A binder for this site on a Uma2 family endonuclease had to cover nonpolar side chains, satisfy the backbone hydrogen bonds of exposed strand edges, and accommodate the charged residues around them. The starting point was a minibinder of 91 residues. All structures and binding outcomes here came from a prediction model, and none was measured in an assay.

Target: MGRELDKTFGKTKCKMYAAPFDVRLIDFKKSTDDNQITSVVLPDLCVVCDITKLDDKGCIGAPNLIIEIMAPGNSKREMTLKFDLYQENRVSEYWIVNQSDKAILVYVLKDDKYIGLKPFTEDCKIESPTFPKLKFAVKNIFKQ

Starting binder: MSEKEKRALALALAYAGFNVFESPLSKRAVNLYAPIKAIFGLKKITVLRLSEKDGKIKVLATDENGEWKEVDFDSLDKDTQEQIKEILKEN

In silico complex, binder last:
Amino acid sequence: MGRELDKTFGKTKCKMYAAPFDVRLIDFKKSTDDNQITSVVLPDLCVVCDITKLDDKGCIGAPNLIIEIMAPGNSKREMTLKFDLYQENRVSEYWIVNQSDKAILVYVLKDDKYIGLKPFTEDCKIESPTFPKLKFAVKNIFKQ
Amino acid sequence: MSEKEKRALALALAYAGFNVFESPLSKRAVNLYAPIKAIFGLKKITVLRLSEKDGKIKVLATDENGEWKEVDFDSLDKDTQEQIKEILKEN
Repeated sequence: MGRELDKTFGKTKCKMYAAPFDVRLIDFKKSTDDNQITSVVLPDLCVVCDITKLDDKGCIGAPNLIIEIMAPGNSKREMTLKFDLYQENRVSEYWIVNQSDKAILVYVLKDDKYIGLKPFTEDCKIESPTFPKLKFAVKNIFKQ
Repeated sequence: MSEKEKRALALALAYAGFNVFESPLSKRAVNLYAPIKAIFGLKKITVLRLSEKDGKIKVLATDENGEWKEVDFDSLDKDTQEQIKEILKEN
């Protein structure tokens, strides 16, 4: 009973989704007034705090956090496309997990531009600037 | 990344206090990538680009190499065609 009332007065609860989960964004660089281009991505993990963006197709518009896990075959071109796409759609925070370097790169949106934090290596604790309760020792995700 | 590593990251996020949650999605709408991947023979699609101009729908897909390939929209099954049309109407 009390928890239901707290939810009524509280902020929107954030939800995390793992792939497969479609995210539909606008490609502002390629779009024109007469030809809007929709880009669909399948991020490894994302966090959505605005539940009005959730529908029966996934997420329409920007999640608050996108996490992409870099595989050995990922190209620089793919990474640049995703970086630019997420920045221009105003995804608040973007993580690139580099398996080879066992490091996490974090970009935070400030004034419509991503600002990169120092890389978080295995000996670091990571803390999300957007979600301060999201913090953990980086080594925990690379332990098998 | 292995599935084990993906699960470890999801567990770390769960320990951080996120609700790891059920999708609100229907089965029909969960993943456009599977039908297009099957037609294209791609091992992984990383970005799908959809547009419509003058009544013609254009579908492009790229893999992890960043090479764009065009999908013949009319060759897609009707459910996939309908999903693409619905997405384009949202814009």

Each mutant was made from, and compared with, the best design so far, called the template.

The first substitution was N to E at position 19, a strand residue whose backbone hydrogen-bonded to target M16. The model marked this mutant as probably a better binder, and it became the template. The backbone bond persisted, while binder E5 gained contacts with target Q99 and F142. The local contacts did not explain the gain.

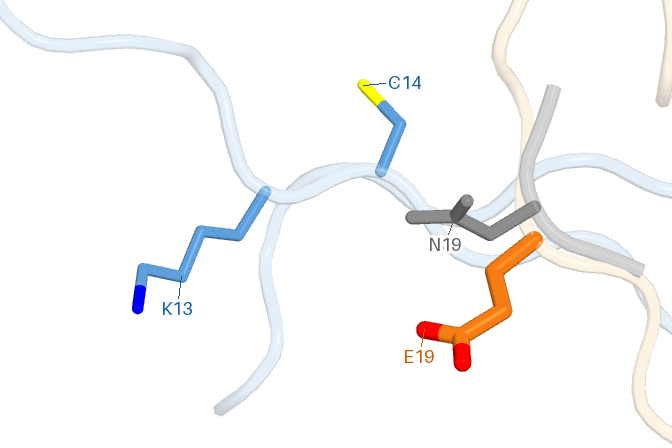
N to E at position 19, with the old side chain gray, the new one orange, and target K13 and C14 blue. These views use one predicted model apiece and draw its polar contacts as dashes; some don't hold up in repeat predictions, and the text doesn't count them.

One mutant combined E to P at position 19, paired with target M16, and E to D at position 67, salt-bridged to target R77. Following these substitutions, the complex showed impaired predicted binding, and the template stood. Both interactions survived, although binder T46 lost a hydrogen bond to target E78. Proline generally suits strands poorly, but neither substitution was tested alone.

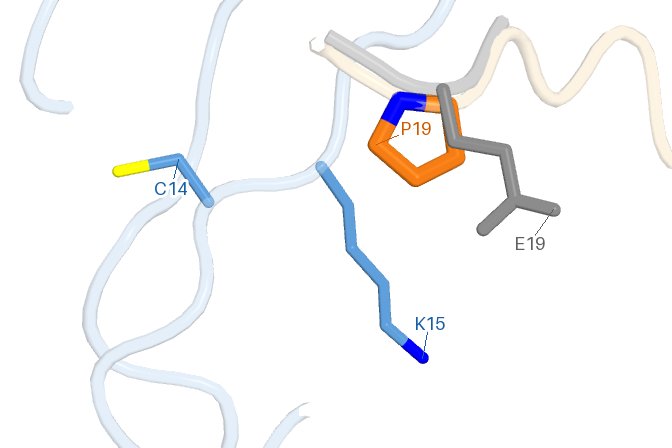
E to P at position 19, beside target C14 and K15.

V to M at position 47 lengthened a strand residue resting on target V41. The computed verdict was neutral, and valine stayed. Methionine additionally reached target L81, K82 and L85, so there seemed to be room here but little reward for filling it.

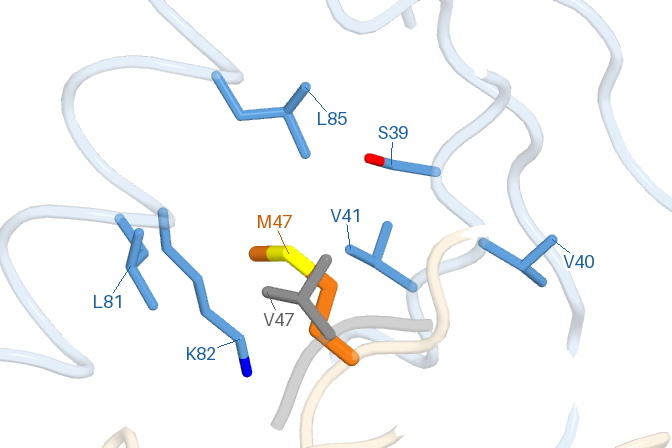
V to M at position 47, with target V41, L81, K82 and L85.

L to F at position 13 altered a residue of the binder's first helix that touched target M16 and L134. With this substitution, the binder was expected to bind better, and it was carried forward. Phenylalanine kept both contacts and added target V47, L65 and I67, probably filling this hydrophobic pocket more completely.

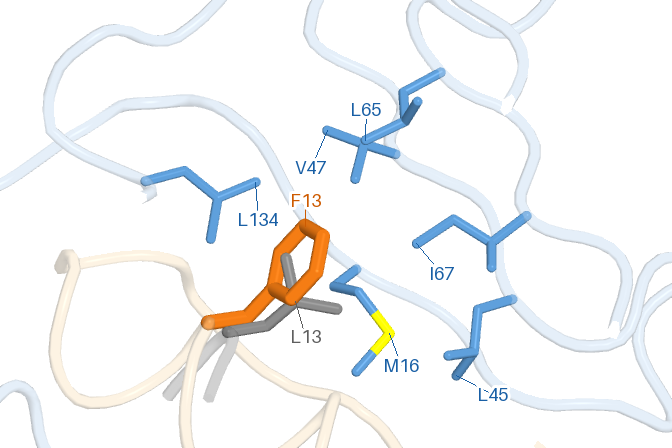
L to F at position 13, among target M16, V47, L65, I67 and L134.

E to R at position 64 came with G to D at position 66. The glutamate had grazed target G73 and E78, and the glycine target S75, R77, E78 and L81. Applied to the template, the pair was predicted to be strongly detrimental and was dropped. The model could not place the binder with confidence. Losing glycine's small size and backbone freedom may have mattered, but the charge reversal could equally have contributed.

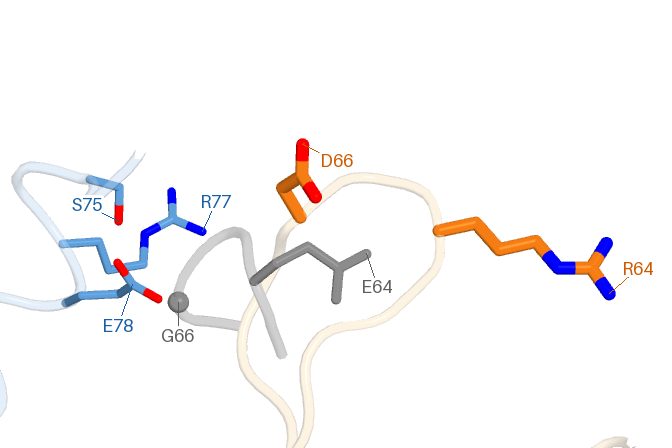
G to D at position 66 and E to R at position 64, overlaid on the template's pose near target S75, R77 and E78.

F to Y at position 13 added a hydroxyl to the ring lying among target M16, V47, L65, I67 and L134. By prediction this was a far worse binder, so phenylalanine remained. The pose shifted, and tyrosine found no stable contact. The likely cause was the cost of burying a polar group among nonpolar side chains.

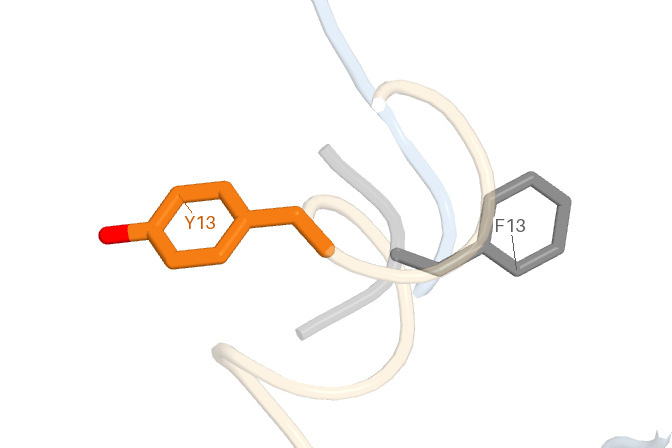
F to Y at position 13, with the old binder overlaid on the new pose and no target residue near enough to draw.

The next mutant paired A to F at position 16, which touched target L134, with V to S at position 30, which only brushed target D22, D56 and K57. The modelled complex showed improved binding, and both substitutions entered the template. Binder F16 lay along target K133, L134, K135 and F136, while binder S30 stayed peripheral. Wider coverage by the ring was a plausible reason, although its contribution was not isolated.

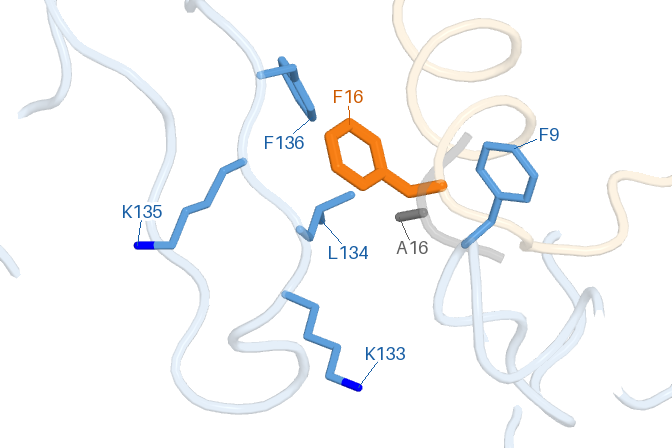
A to F at position 16, with target F9 and K133 through F136.

Y to F at position 33 changed a residue that touched target V40 and L42 and hydrogen-bonded to the backbone of that valine. For this substitution the predicted verdict was neutral, and tyrosine was retained. Phenylalanine lost the hydrogen bond but contacted target V40, V41 and L42, suggesting that the hydroxyl was dispensable.

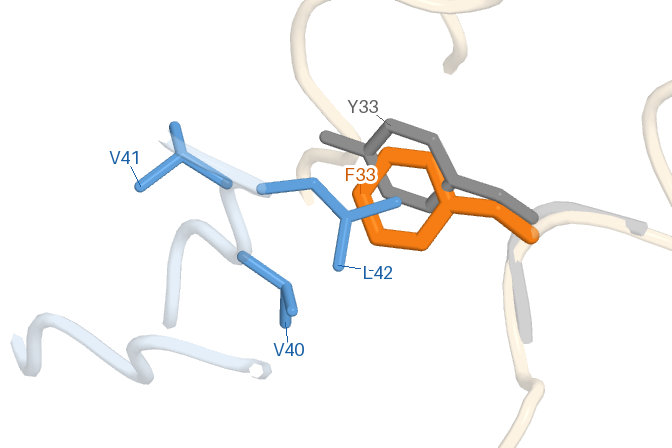
Y to F at position 33, against target V40, V41 and L42.

S to G at position 23 removed a loop side chain hydrogen-bonded to the backbone of target P20. So changed, the binder was expected to bind about equally well, and the template was kept. Glycine only skimmed target A18 and P20, but binder S26 gained a hydrogen bond to the target D56 backbone, perhaps compensating.

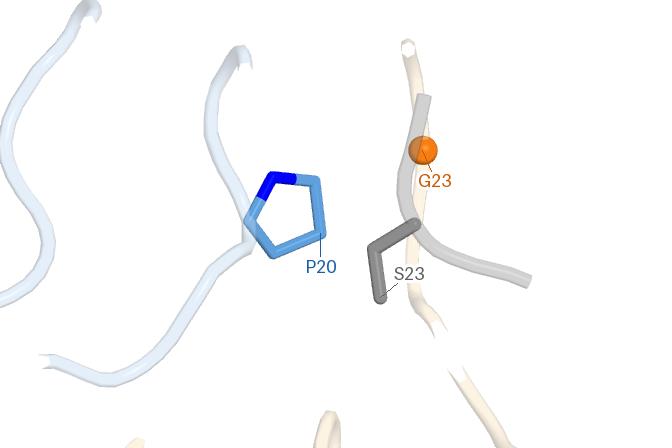
S to G at position 23, beside target P20.

R to Y at position 49 replaced a strand residue lying against target I37, near the like charge of target K30. The substitution was predicted to be highly detrimental and was discarded. No reliable pose emerged, so contacts could not explain the result. A rigid ring may have fitted less easily than flexible arginine.

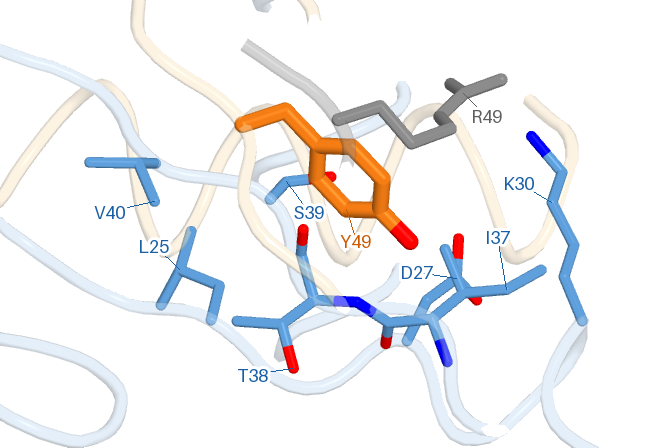
R to Y at position 49, overlaid on the template's pose near target D27, K30 and I37.

L to Y at position 50 enlarged a residue that touched target V40 and paired its backbone with target T38. The model rated this a much poorer binder, and leucine stayed. Tyrosine preserved both interactions, but binder E52 lost its backbone bond to target Q36, binder E86 its salt bridge to target K57, and binder I87 its contact with target R24. The extra bulk probably disturbed the strand and the binder's last helix.

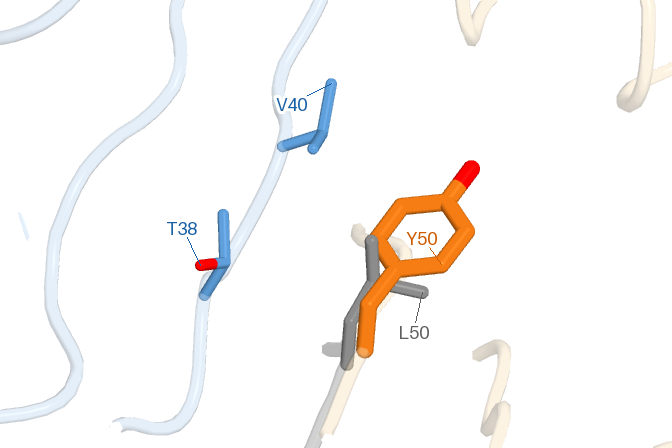
L to Y at position 50, with target T38 and V40.

L to R at position 9 changed a first-helix residue seated against target L45, I69, F136 and I141. Following this substitution, predicted binding was severely impaired, and the template stood. The binder shifted and arginine held no steady contact, presumably because this nonpolar patch could not accommodate a charge.

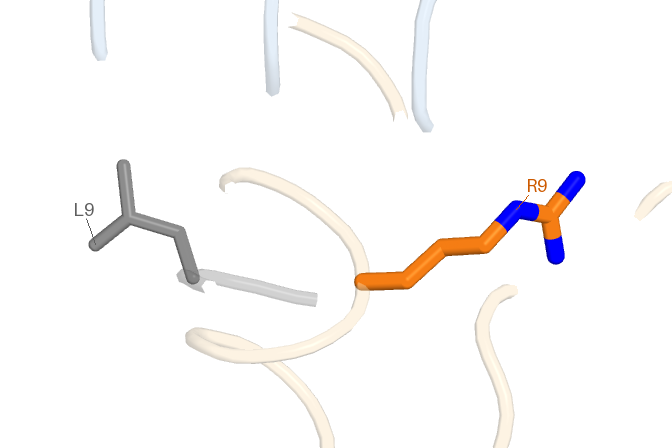
L to R at position 9, with the old binder overlaid on the new pose and no target residue within drawing range.

E to F at position 19 replaced a glutamate that by now formed a salt bridge with target K15 alongside its backbone bond to target M16. The computed verdict was unfavorable, and glutamate remained. In a shifted pose, phenylalanine lost both interactions and settled against target C14, M16, V47, F131 and L134. The ring may have sought nonpolar surface at the expense of strand pairing.

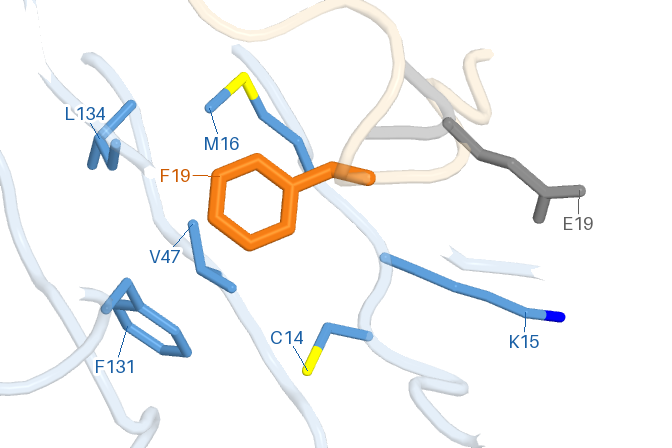
E to F at position 19, with target C14, K15, M16, V47, F131 and L134.

F to Y at position 16, which lay along target K133 through F136, accompanied L to M at position 48, which met target V40 through both backbone and side chain. With both made, the binder was expected to bind worse, and neither was kept. Tyrosine retained the ring's contacts and added target F9, while methionine kept only the backbone bond. Either the hydroxyl or the lost packing could have been responsible.

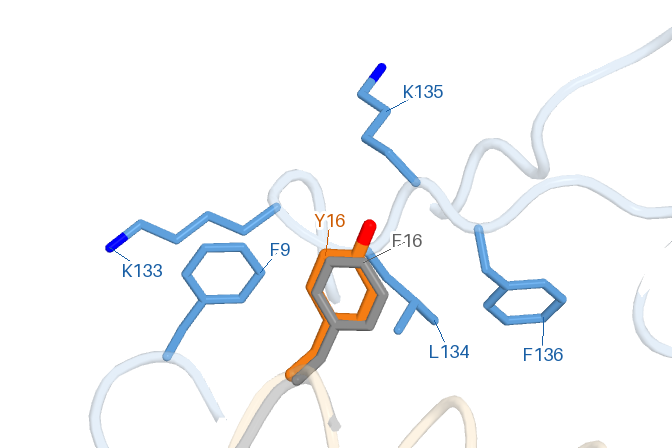
F to Y at position 16, with target F9 and K133 through F136.

S to I at position 2 altered the start of the first helix, beside target I69. Applied to the template, it was predicted to be neutral and was not adopted. Isoleucine touched the same residue, so its additional nonpolar surface apparently found no new partner.

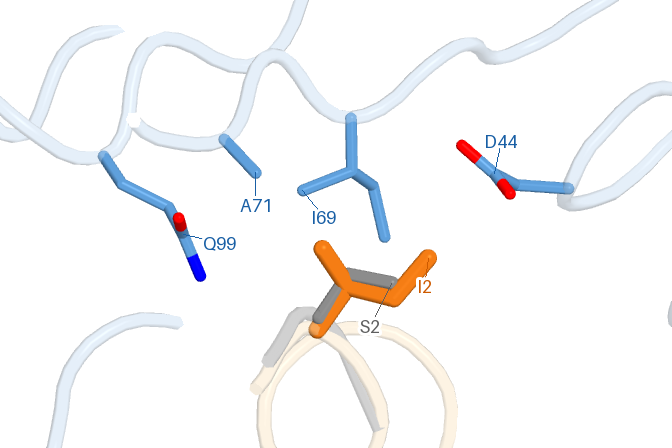
S to I at position 2, near target D44, I69, A71 and Q99.

K to M at position 6 replaced a lysine that hydrogen-bonded to the target A19 backbone and touched target D44, L45 and I69. The model marked this as probably a neutral change, and lysine stayed. Methionine kept only the contacts with target D44 and I69, suggesting that the amine brought little net benefit.

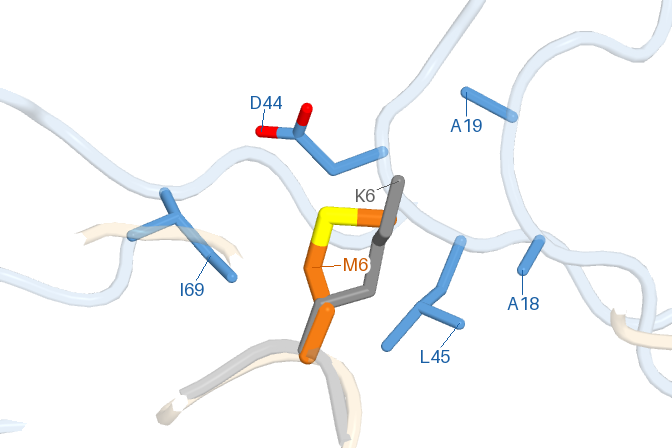
K to M at position 6, with target A19, D44, L45 and I69.

F to K at position 21 was combined with E to Q at position 90. The phenylalanine had rested on target K15 and Y17, with backbone bonds to target M16 and A18. The glutamate had salt-bridged target R24 and K57 and touched target I60. Afterward the complex showed impaired predicted binding, and both were set aside. Lysine kept the packing but lost the bond to target A18, and glutamine lost both salt bridges. Either loss might have accounted for the decline.

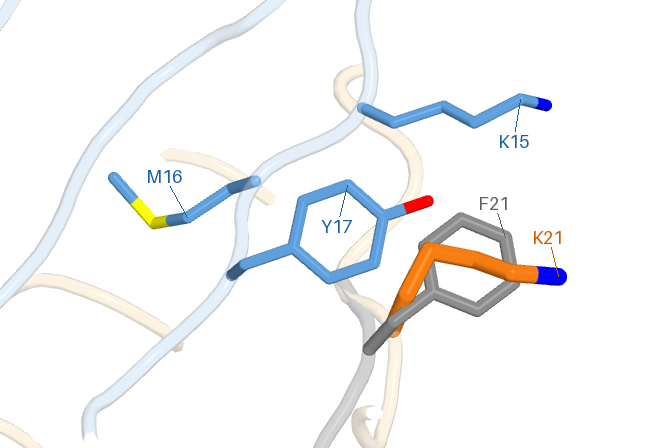
F to K at position 21, beside target K15, M16 and Y17.

The best design overall carried L to F at position 13, A to F at position 16, N to E at position 19 and V to S at position 30. It was predicted to bind far better than the start, with a confidently modelled interface.

Final binder: MSEKEKRALALAFAYFGFEVFESPLSKRASNLYAPIKAIFGLKKITVLRLSEKDGKIKVLATDENGEWKEVDFDSLDKDTQEQIKEILKEN

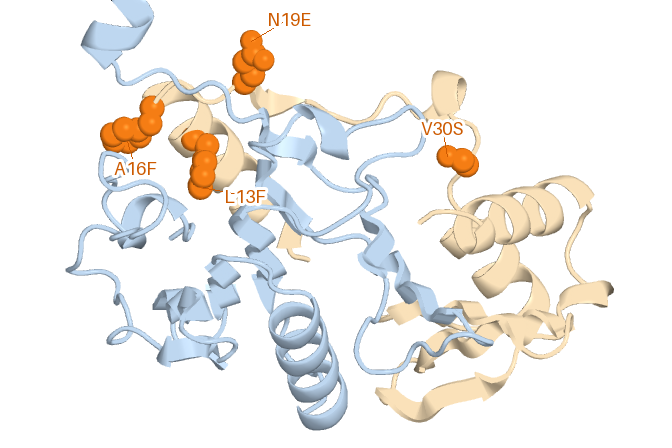
The final complex, with the target pale blue, the binder pale orange, and side chains that differ from the start as orange spheres.

The predictions favored a nonpolar face on the binder's first helix: leucine at position 9, phenylalanine at 13 in the pocket around target V47, L65 and I67, and probably phenylalanine at 16, whose gain came together with serine at 30. They also favored designs that preserved two strand pairings, binder E19 and F21 with target M16 and A18, and binder L48, L50 and E52 with target V40, T38 and Q36. At binder position 19, glutamate near target K15 fared best, while positions 2, 6, 23, 33 and 47 tolerated their substitutions without benefit. The predictions argued most strongly against arginine at binder position 9, tyrosine at 13, 49 or 50, and arginine at 64 combined with aspartate at 66.